# Fitting an antibody to a hydrophobic patch with a charged rim

This site on a DUF1893 domain-containing protein from Bacteroidia poses a mixed chemical problem. Its helices expose hydrophobic side chains, while arginines and glutamates lie along the edges. A binder has to cover the greasy surface without leaving those charges cut off from both water and a partner.

Target sequence: MDELIRLLHEGGYSCVIRKEEIRTFTQRGVADLYDLLNQHPAFLHGAQVADKVVGKAAAALMVLGGVREVYTDIISEPALAVLHKANIRVECVQIVSRIWNRNRTGWCPLETLCYELESPEAMYPVIQNFVERMRSFGS

Starting antibody Fv: VH: EVQLVESGAEVKKPGSSVKVSCKASGYNFSKSIMHWVRQAPGQGLEWMGGIIIGYRSPYYAQKFQGRVTITADESTSTAYMELSSLRSEDTAVYYCARKSKGTGFAFGVWGQGTTVTVSS VL: QSALTQPASVSGSLGQSVTISCTGTSSDVEVFLFVSWYQQHPGKAPNLMIYENKPSSGVSNRFSGSKSGNTASLTISGLQAEDEADYYCSSLTMSLVYVFGGGTKLTVL

Modelled complex:
């Protein structure tokens, strides 16, 4: 884990994941975890994840991917609860009540959308719809 | 079991304020979001805003920003919507609503509605 | 203009089928995420019929939802007298704002 944390901070990545190999990611939000879960789920299973910011939606994807261990600089209380319920080992620097949007003017939309959802399985279709529509909207 | 019971009808003068209550029962109030939707006579439904109960964090439709205040009291399982600077156009039925389990983001549970009449 | 457009009225005969459309309009760049349908009888609160193209609990399978591109549809088969009501589509936008269509009055002939 210490090597992944070093890469995360020194390399300017949003997420660093280790299974048999180390892979680095730069996308914001949950897009990289979503893509991995759909395209390369075997890589996530049993993996170690170092991520800068973990909200409830990211935690749900980590659970669905079968992630073994998570380090994060910032985690929301709902996200921590999701990881703990799934018995995923978590190391974090700061626990916050909620994840703010990029401009710190309000909540991250996915944090609000997932607030009333209790299981990763219930959250997945919401996350999928959000990511896919964000991609449609931006093109 | 899941119920939303709103306060009684109100008659108000222009320029005053109204505060509608919504008492919830039969579920975990703090783990939910309460929404407010209004309907003017002969008109459609209009979402006003909501509150993330456990965080006491309201958010509003832009049209009502600055005039609406949504609050909640977890000890009594009651949400409130206050609308200030009332005009005749605010004459409407005011509903509280929430999603129910297994309905996505749709509102499966509604209060009975509170009629607010604004007249001089 | 409304972000969700519905016809003002539709009609159908007993036992027939009707379809009510709900189309997102491009007044702004907002994109709706999820679509639901509500039935409202006079003097009553709205009643959830369809969410994400699925019937709500206790709703007859005569009610079905579908979506193609920017248009959602509510289809009511085997029309009955009690189906005469106002019908609203609704969506949640990416800005977390709920939007309702203007409503459609269904008349059963």
């Amino acid at each position: 884990m210490d090597e992944l944390i070093r890469l995360l901070h020194e390399g300017g990545y949003s997420c660093v994941i280790r299974k048999e190999e180390i892979r680095t990611f730069t996308q914001r939000g949950v897009a990289d975890l979503y893509d991995l879960l759909n395209q390369h789920p075997a890589f996530l299973h049993g993996a170690q994840v170092a991520d800068k910011v973990v909200g409830k939606a990211a935690a749900a994807l980590m659970v669905l991917g079968g992630v073994r261990e998570v380090y994060t600089d910032i985690i929301s209380e709902p996200a921590l609860a999701v990881l703990h319920k799934a018995n995923i080992r978590v190391e974090c620097v700061q626990i916050v009540s909620r994840i703010w949007n990029r401009n710190r003017t309000g909540w991250c939309p996915l944090e609000t959308l997932c607030y009333e959802l209790e299981s990763p399985e219930a959250m997945y279709p919401v996350i999928q719809n959000f990511v896919e529509r964000m991609r449609s909207f931006g093109s | 079991e899941v119920q939303l019971v709103e306060s009684g009808a109100e008659v108000k003068k222009p320029g005053s304020s109204v505060k509608v209550s919504c008492k919830a029962s039969g579920y975990n109030f703090s783990k939910s979001i309460m929404h407010w939707v209004r309907q003017a006579p002969g008109q459609g439904l209009e979402w006003m805003g909501g509150i993330i109960i456990g965080y006491r964090s309201p958010y509003y439709a832009q049209k009502f920003q600055g005039r609406v205040t949504i609050t909640a009291d977890e000890s009594t399982s009651t949400a409130y919507m206050e609308l200030s600077s009332l005009r005749s156009e605010d004459t409407a039925v005011y509903y509280c609503a929430r999603k129910s389990k297994g309905t996505g983001f749709a509102f499966g549970v509604w209060g009975q509605g509170t009629t607010v009449t604004v007249s001089s | 203009q409304s972000a969700l457009t519905q016809p003002a009225s539709v009609s159908g005969s007993l036992g027939q089928s009707v379809t009510i459309s709900c189309t997102g309009t491009s007044s702004d760049v907002e994109v709706f995420l999820f679509v639901s349908w509500y039935q409202q009888h006079p003097g009553k609160a709205p009643n959830l019929m369809i969410y994400e193209n699925k019937p709500s609990s206790g709703v007859s399978n005569r009610f079905s939802g579908s979506k193609s591109g920017n248009t959602a549809s509510l289809t009511i088969s085997g029309l009955q007298a009690e189906d005469e009501a106002d019908y609203y589509c609704s969506s949640l936008t990416m800005s977390l704002v709920y939007v309702f269509g203007g409503g459609t009055k269904l008349t059963v002939l």

All structures and outcomes here are computed rather than measured, and real binding may differ. HC and LC mark the binder's heavy and light chains, each numbered sequentially rather than by an antibody scheme.

At the start, HC I33, I52 and Y55 gather around target Y115. HC F105 and LC L96 meet target L113, while the first LC loop lies along the target helix carrying N129, R133 and F137.

## Target Y115 and the R133 helix

HC I33W with LC V31Y, compared with the starting design, produces much looser predicted binding. HC I33 rests against target Y115 and E116, with a backbone hydrogen bond to the latter, and LC V31 lies against target R133 and F137. The mutant has no reliably modelled position on the target. Large rings may not fit where compact side chains sat, though either edit could be responsible.

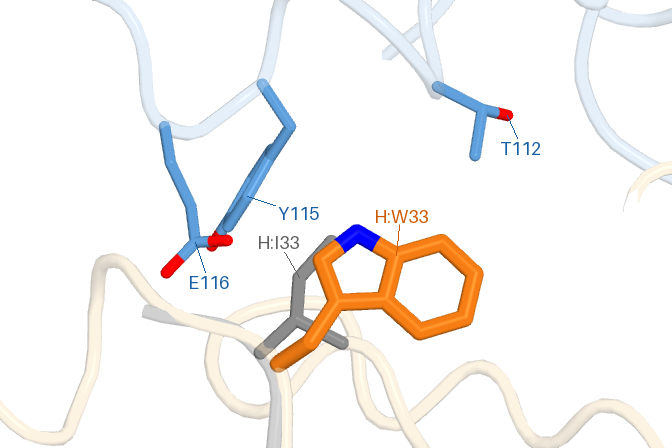
HC I33W beside target T112, Y115 and E116, with the old side chain gray, the new one orange and target residues blue. Each close-up shows one of several predicted models, with close polar atoms joined by dashes; some don't hold up in repeat predictions, and the text doesn't count them.

HC S32H/I52Y with LC F32W/F34L: a far worse binder in the prediction. Originally, HC I52 contacts target W107 and Y115, and HC S32 only grazes the site. LC F32 hydrogen bonds to target R133 through its backbone, and LC F34 covers target V126 and N129. No dependable complex emerges, so new contacts cannot explain the loss.

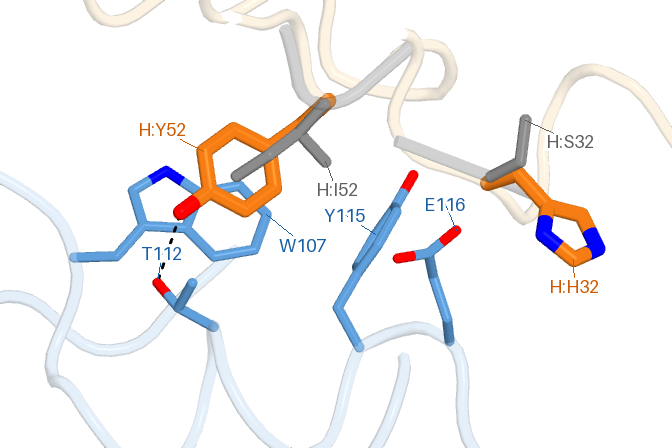
HC S32H/I52Y with target W107, T112, Y115 and E116.

If HC F105A and LC E30I/L33K/F34N are applied, predicted binding goes down. HC A105 and LC N34 lose the hold that the phenylalanines had across target L113, V126 and N129. LC K33 merely brushes target N129, LC I30 remains peripheral, and LC F32 loses its bond to target R133. HC Y59 gains contact with target T112, but this probably cannot repay the lost hydrophobic cover.

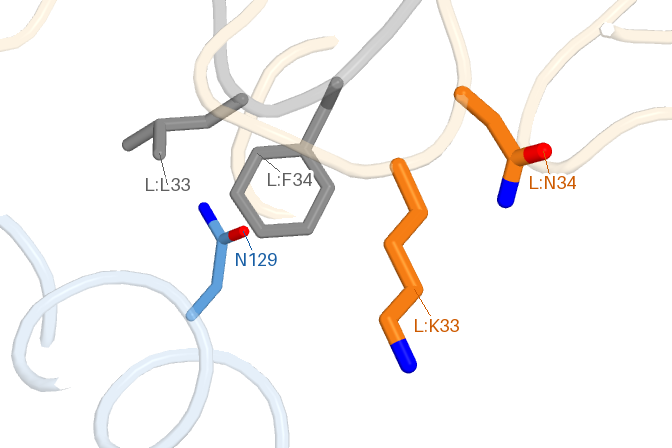
LC L33K/F34N near target N129, with the old binder laid onto the new pose.

If the binder takes on HC S32T/I33W and LC L33K/F34P, its engagement is expected to be severely impaired. The mutant cannot be placed with confidence. Tryptophan again replaces HC I33 beside target Y115, and lysine replaces the LC leucine against target R133. Proline also restricts the backbone and might distort that LC loop. The starting design remains the best so far.

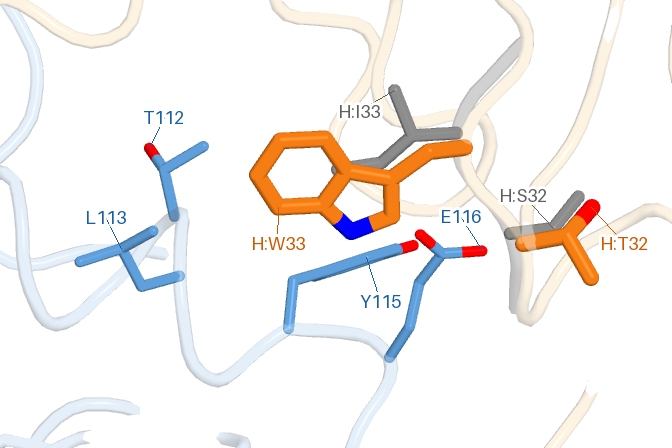
HC S32T/I33W near target T112, L113, Y115 and E116, with the mutant laid onto the earlier design's pose.

## Around target E116 and W107

The binder bearing HC K99R and LC V35E is predicted to stick better than the starting design. HC R99 lies against target E116 as the lysine did, LC E35 comes just within reach of target R133, and HC S57 now leans on target W107. Both new side chains sit near an opposite charge, which may help, although neither forms a salt bridge here. Both edits are carried forward.

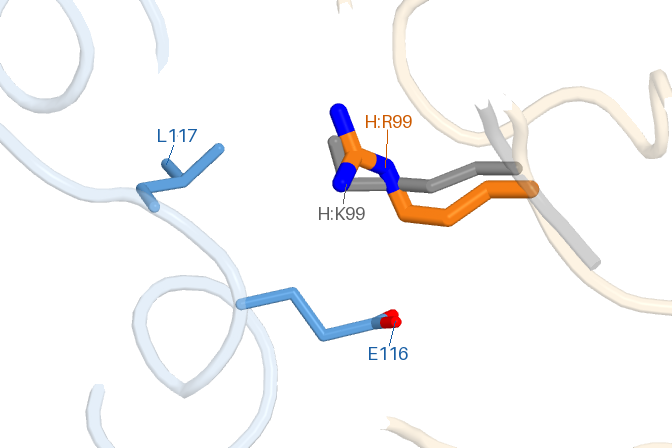
HC K99R beside target E116 and L117.

The HC S32Y/G54V/S57L and LC D28V mutant is modelled to associate far less readily than the best design so far. HC V54 touches target Y115 but lacks the glycine's backbone hydrogen bond to it. HC L57 gives up target W107 and only skims R98, a poor partner for leucine. The other edited positions make little contact. These losses plausibly outweigh a new salt bridge from HC R99 to target E116.

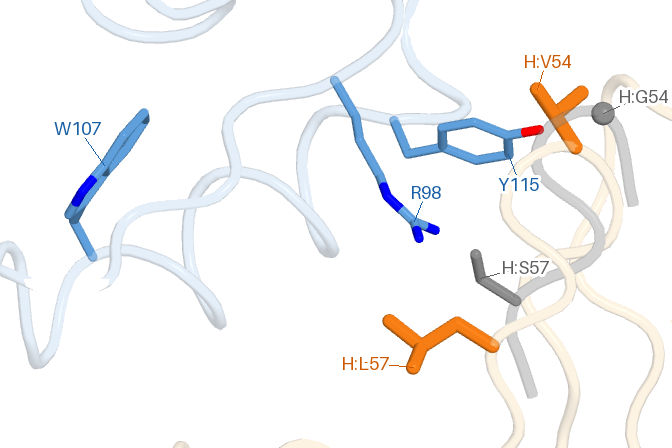
HC G54V/S57L with target R98, W107 and Y115.

## Target L113 and its flanks

HC F105I with LC L96W, compared with the best design so far, gives looser computed binding. Both positions keep target L113, but HC I105 no longer reaches target V126 and LC W96 loses target T112. HC S57 also leaves target W107. HC R99 gains polar bonds, including a salt bridge to target E116, so the result suggests that hydrophobic fit matters more here than those additions.

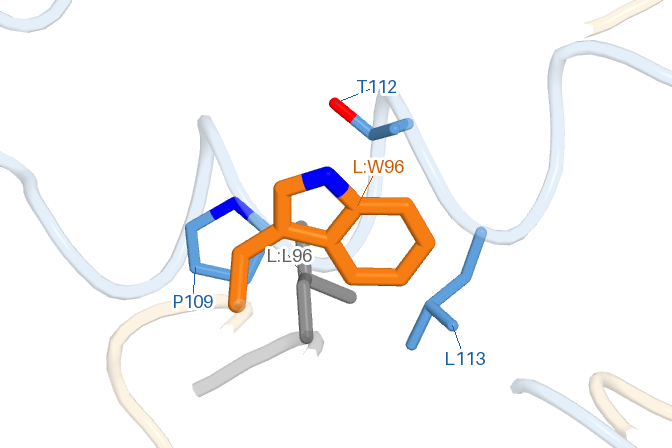
LC L96W against target P109, T112 and L113.

HC G54S/R99K with LC E30D/L33F: a worse predicted binder. The new contacts look attractive, since LC D30 forms a salt bridge with target R133 and LC F33 spreads over target L113, N129, F130 and R133. However, LC V31 loses target F137, HC S54 replaces the glycine's backbone bond to target Y115 with a different hydrogen bond, and the HC arginine reverts to lysine. The contacts do not settle which change costs most.

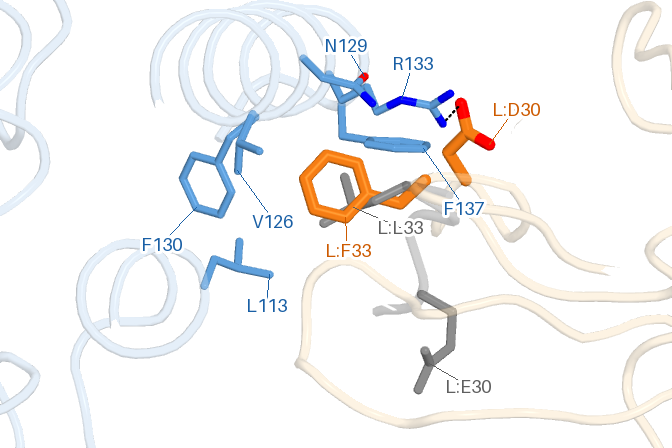
LC E30D/L33F among target L113, N129, F130, R133 and F137.

## HC positions 52 and 99

With HC K31I/I52N/R99L and LC L33S applied, binding is expected to fall sharply. No trustworthy arrangement is found. Small polar residues replace HC I52, which contacted target W107, T112 and Y115, and LC L33, which lay along target R133. HC R99L also removes a positive charge beside target E116. Any of these chemical mismatches could contribute.

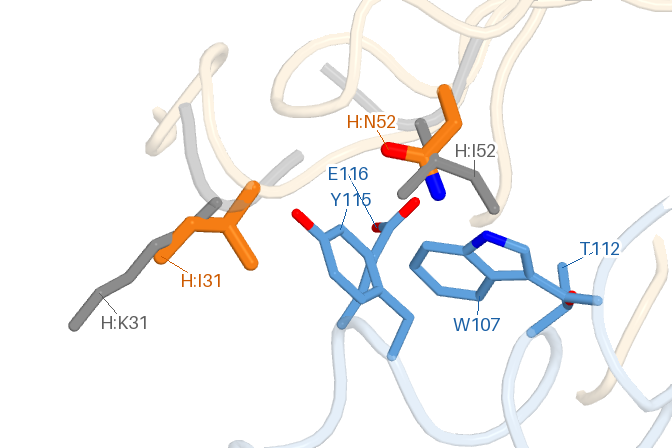
HC K31I/I52N near target W107, T112, Y115 and E116.

If the binder takes on HC I52R/R99Y and LC F32H/L92V, its modelled engagement is greatly impaired. Again the placement is uncertain. HC R52 would bring a long, charged side chain into the isoleucine's space by target W107 and Y115, while HC Y99 offers target E116 no countercharge. The LC positions previously supplied a backbone bond and a glancing contact, but their edits cannot be cleared of blame.

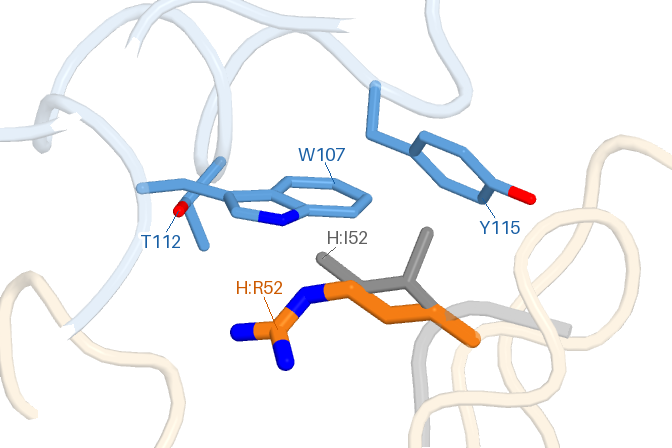
HC I52R beside target W107, T112 and Y115.

## The third loops and the hydrophobic centre

The binder bearing HC G104I and LC F34Q/M94V/Y98W is predicted to hold the target better than the best design so far. Where glycine made no lasting contact, HC I104 reaches target L113, L117 and V126, although HC F105 cedes L113. LC V94 keeps target F130 and M134, LC Q34 gives up target V126, and LC W98 stays off the interface. Salt bridges also appear from HC K31 to target E118 and from HC R99 to target E116. Filling the hydrophobic centre is an appealing explanation, though no edit is isolated. All four are carried forward.

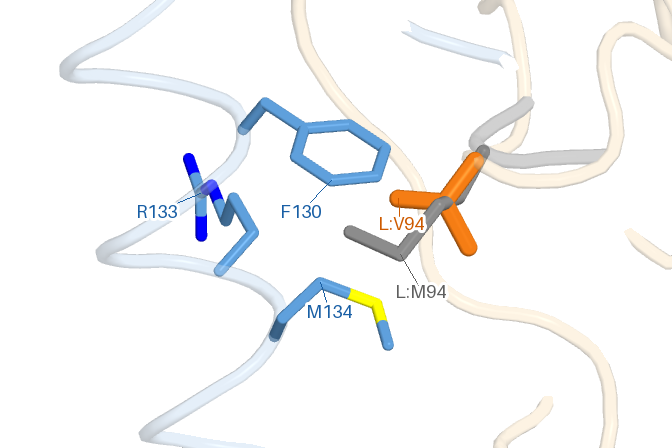
LC M94V with target F130, R133 and M134.

The HC I104S and LC Q34F/E35D/V94S mutant is expected to associate less readily than this updated design. HC S104 only grazes target L117 and V126, and LC S94 keeps target M134 but loses F130. The restored LC F34 contacts target L113, V126 and N129, and LC D35 pairs with target R133. Those gains apparently cannot offset putting small polar serines against hydrophobic surface.

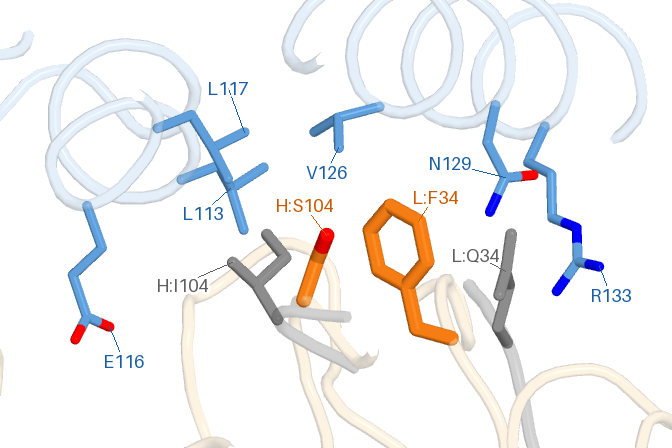
HC I104S and LC Q34F near target L113, L117, V126 and N129.

## The first and second loops along the rim

HC K31S/R99Y with LC V31I/L33F, set against the best design so far, produces much looser predicted binding. The HC edits remove the salt bridges to target E118 and E116. LC I31 loses target F137, and LC F33 makes only glancing contacts where leucine nestled against target L113, N129, F130 and R133. Lost charge pairing and poorer fit probably both contribute.

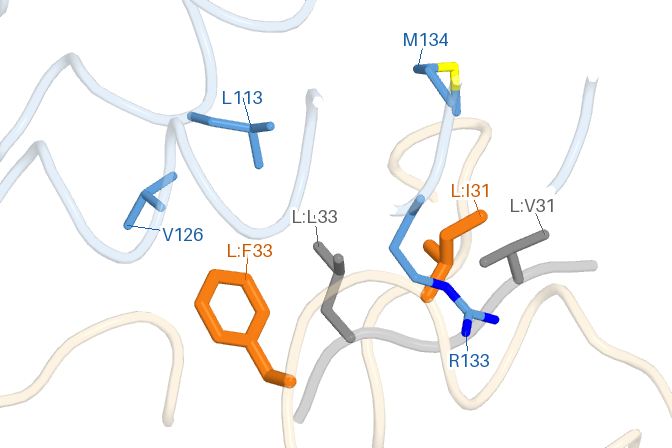
LC V31I/L33F near target L113, V126, R133 and M134, with the old binder laid onto the new pose.

HC I33Y/I53F with LC D28F/V94I: a far worse binder by computation, with no convincing bound position. Beforehand, LC D28 touched target F137, LC V94 met target F130 and M134, and both HC isoleucines lay near target Y115. Every edit adds bulk, so crowding is plausible, and it would agree with the earlier mutants carrying a ring at HC position 33.

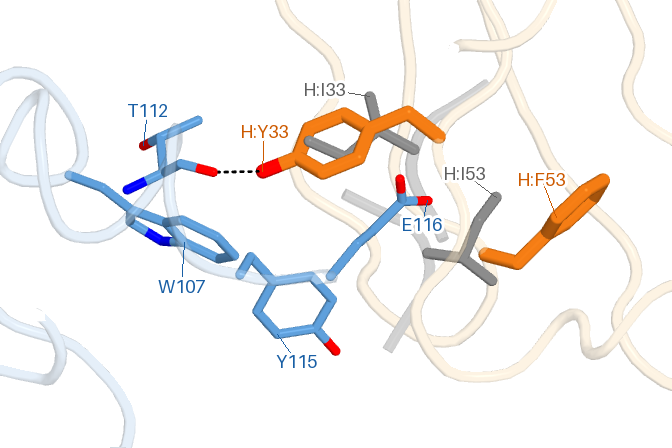
HC I33Y/I53F beside target W107, T112, Y115 and E116.

If HC S32K/I33L/I52L and LC V29I are applied, predicted binding drops steeply. The contacts do not explain this. Both HC leucines keep the isoleucines' partners, HC K32 meets target E116, LC I29 brushes target F137, and HC S57 gains a hydrogen bond to target W107. Keeping the same neighbours evidently does not guarantee an equally favourable prediction.

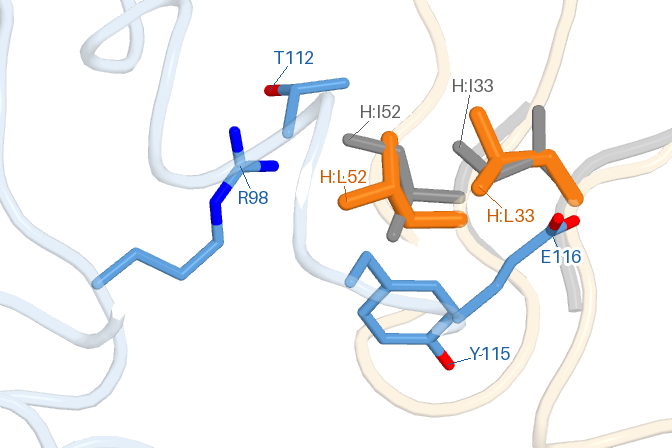
HC I33L/I52L with target R98, T112, Y115 and E116.

If the binder takes on HC S57D/G102D and LC V29S/V97Q, its engagement is predicted to be enhanced. HC D57 still rests on target W107, but now also hydrogen bonds to it and forms a salt bridge with target R98. A carboxylate suits this corner because it can accept a bond from the indole while pairing with arginine. Elsewhere, HC Y59 meets target T112 and LC Q34 settles against target N129, while HC R99 loses its salt bridge. The other edited residues make no lasting target contact, so HC S57D is the likeliest contributor, though it is not tested alone. All four edits are kept.

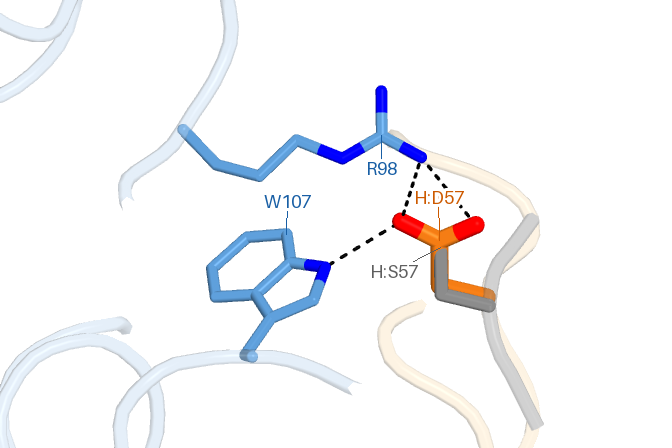
HC S57D beside target R98 and W107.

## The whole interface

The best design overall carries HC S57D/K99R/G102D/G104I and LC V29S/F34Q/V35E/M94V/V97Q/Y98W. It is predicted to bind far better than the start, with a confidently modelled interface.

Final sequence: VH: EVQLVESGAEVKKPGSSVKVSCKASGYNFSKSIMHWVRQAPGQGLEWMGGIIIGYRDPYYAQKFQGRVTITADESTSTAYMELSSLRSEDTAVYYCARRSKDTIFAFGVWGQGTTVTVSS VL: QSALTQPASVSGSLGQSVTISCTGTSSDSEVFLQESWYQQHPGKAPNLMIYENKPSSGVSNRFSGSKSGNTASLTISGLQAEDEADYYCSSLTVSLQWVFGGGTKLTVL

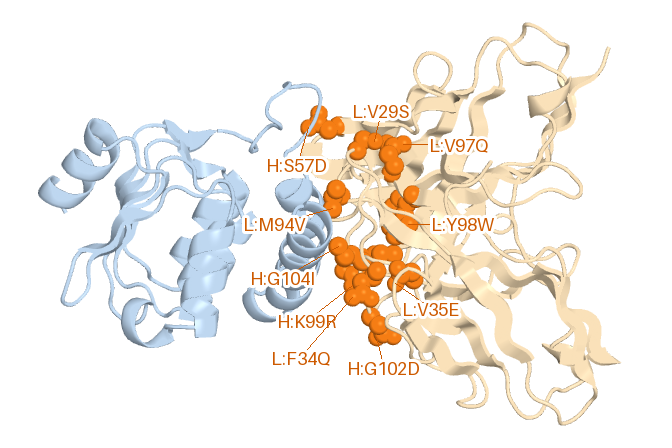
The final complex, with the target pale blue, the binder pale orange and side chains that differ from the start as orange spheres.

Because edits always come in groups, preferences at single positions are inferences. In the centre, the predictions favor hydrophobic cover: HC I104 and F105 over the target patch of L113, L117 and V126, LC L96 on target P109, T112 and L113, and LC V94 on target F130 and M134. Around target Y115 they favor keeping HC I33, I52, G54 and Y55, and along the target R133 helix the aliphatic LC V31 and L33.

At the rim, the predictions favor complementary charges, with HC D57 facing target R98, HC R99 beside target E116 and HC K31 beside target E118. They disfavor aromatic rings at HC 33, replacements for HC I52 or G54, neutral residues at HC 99, and small or polar side chains at HC 104, HC 105 and LC 94. Above all, they favor adding charge pairs while preserving the hydrophobic fit.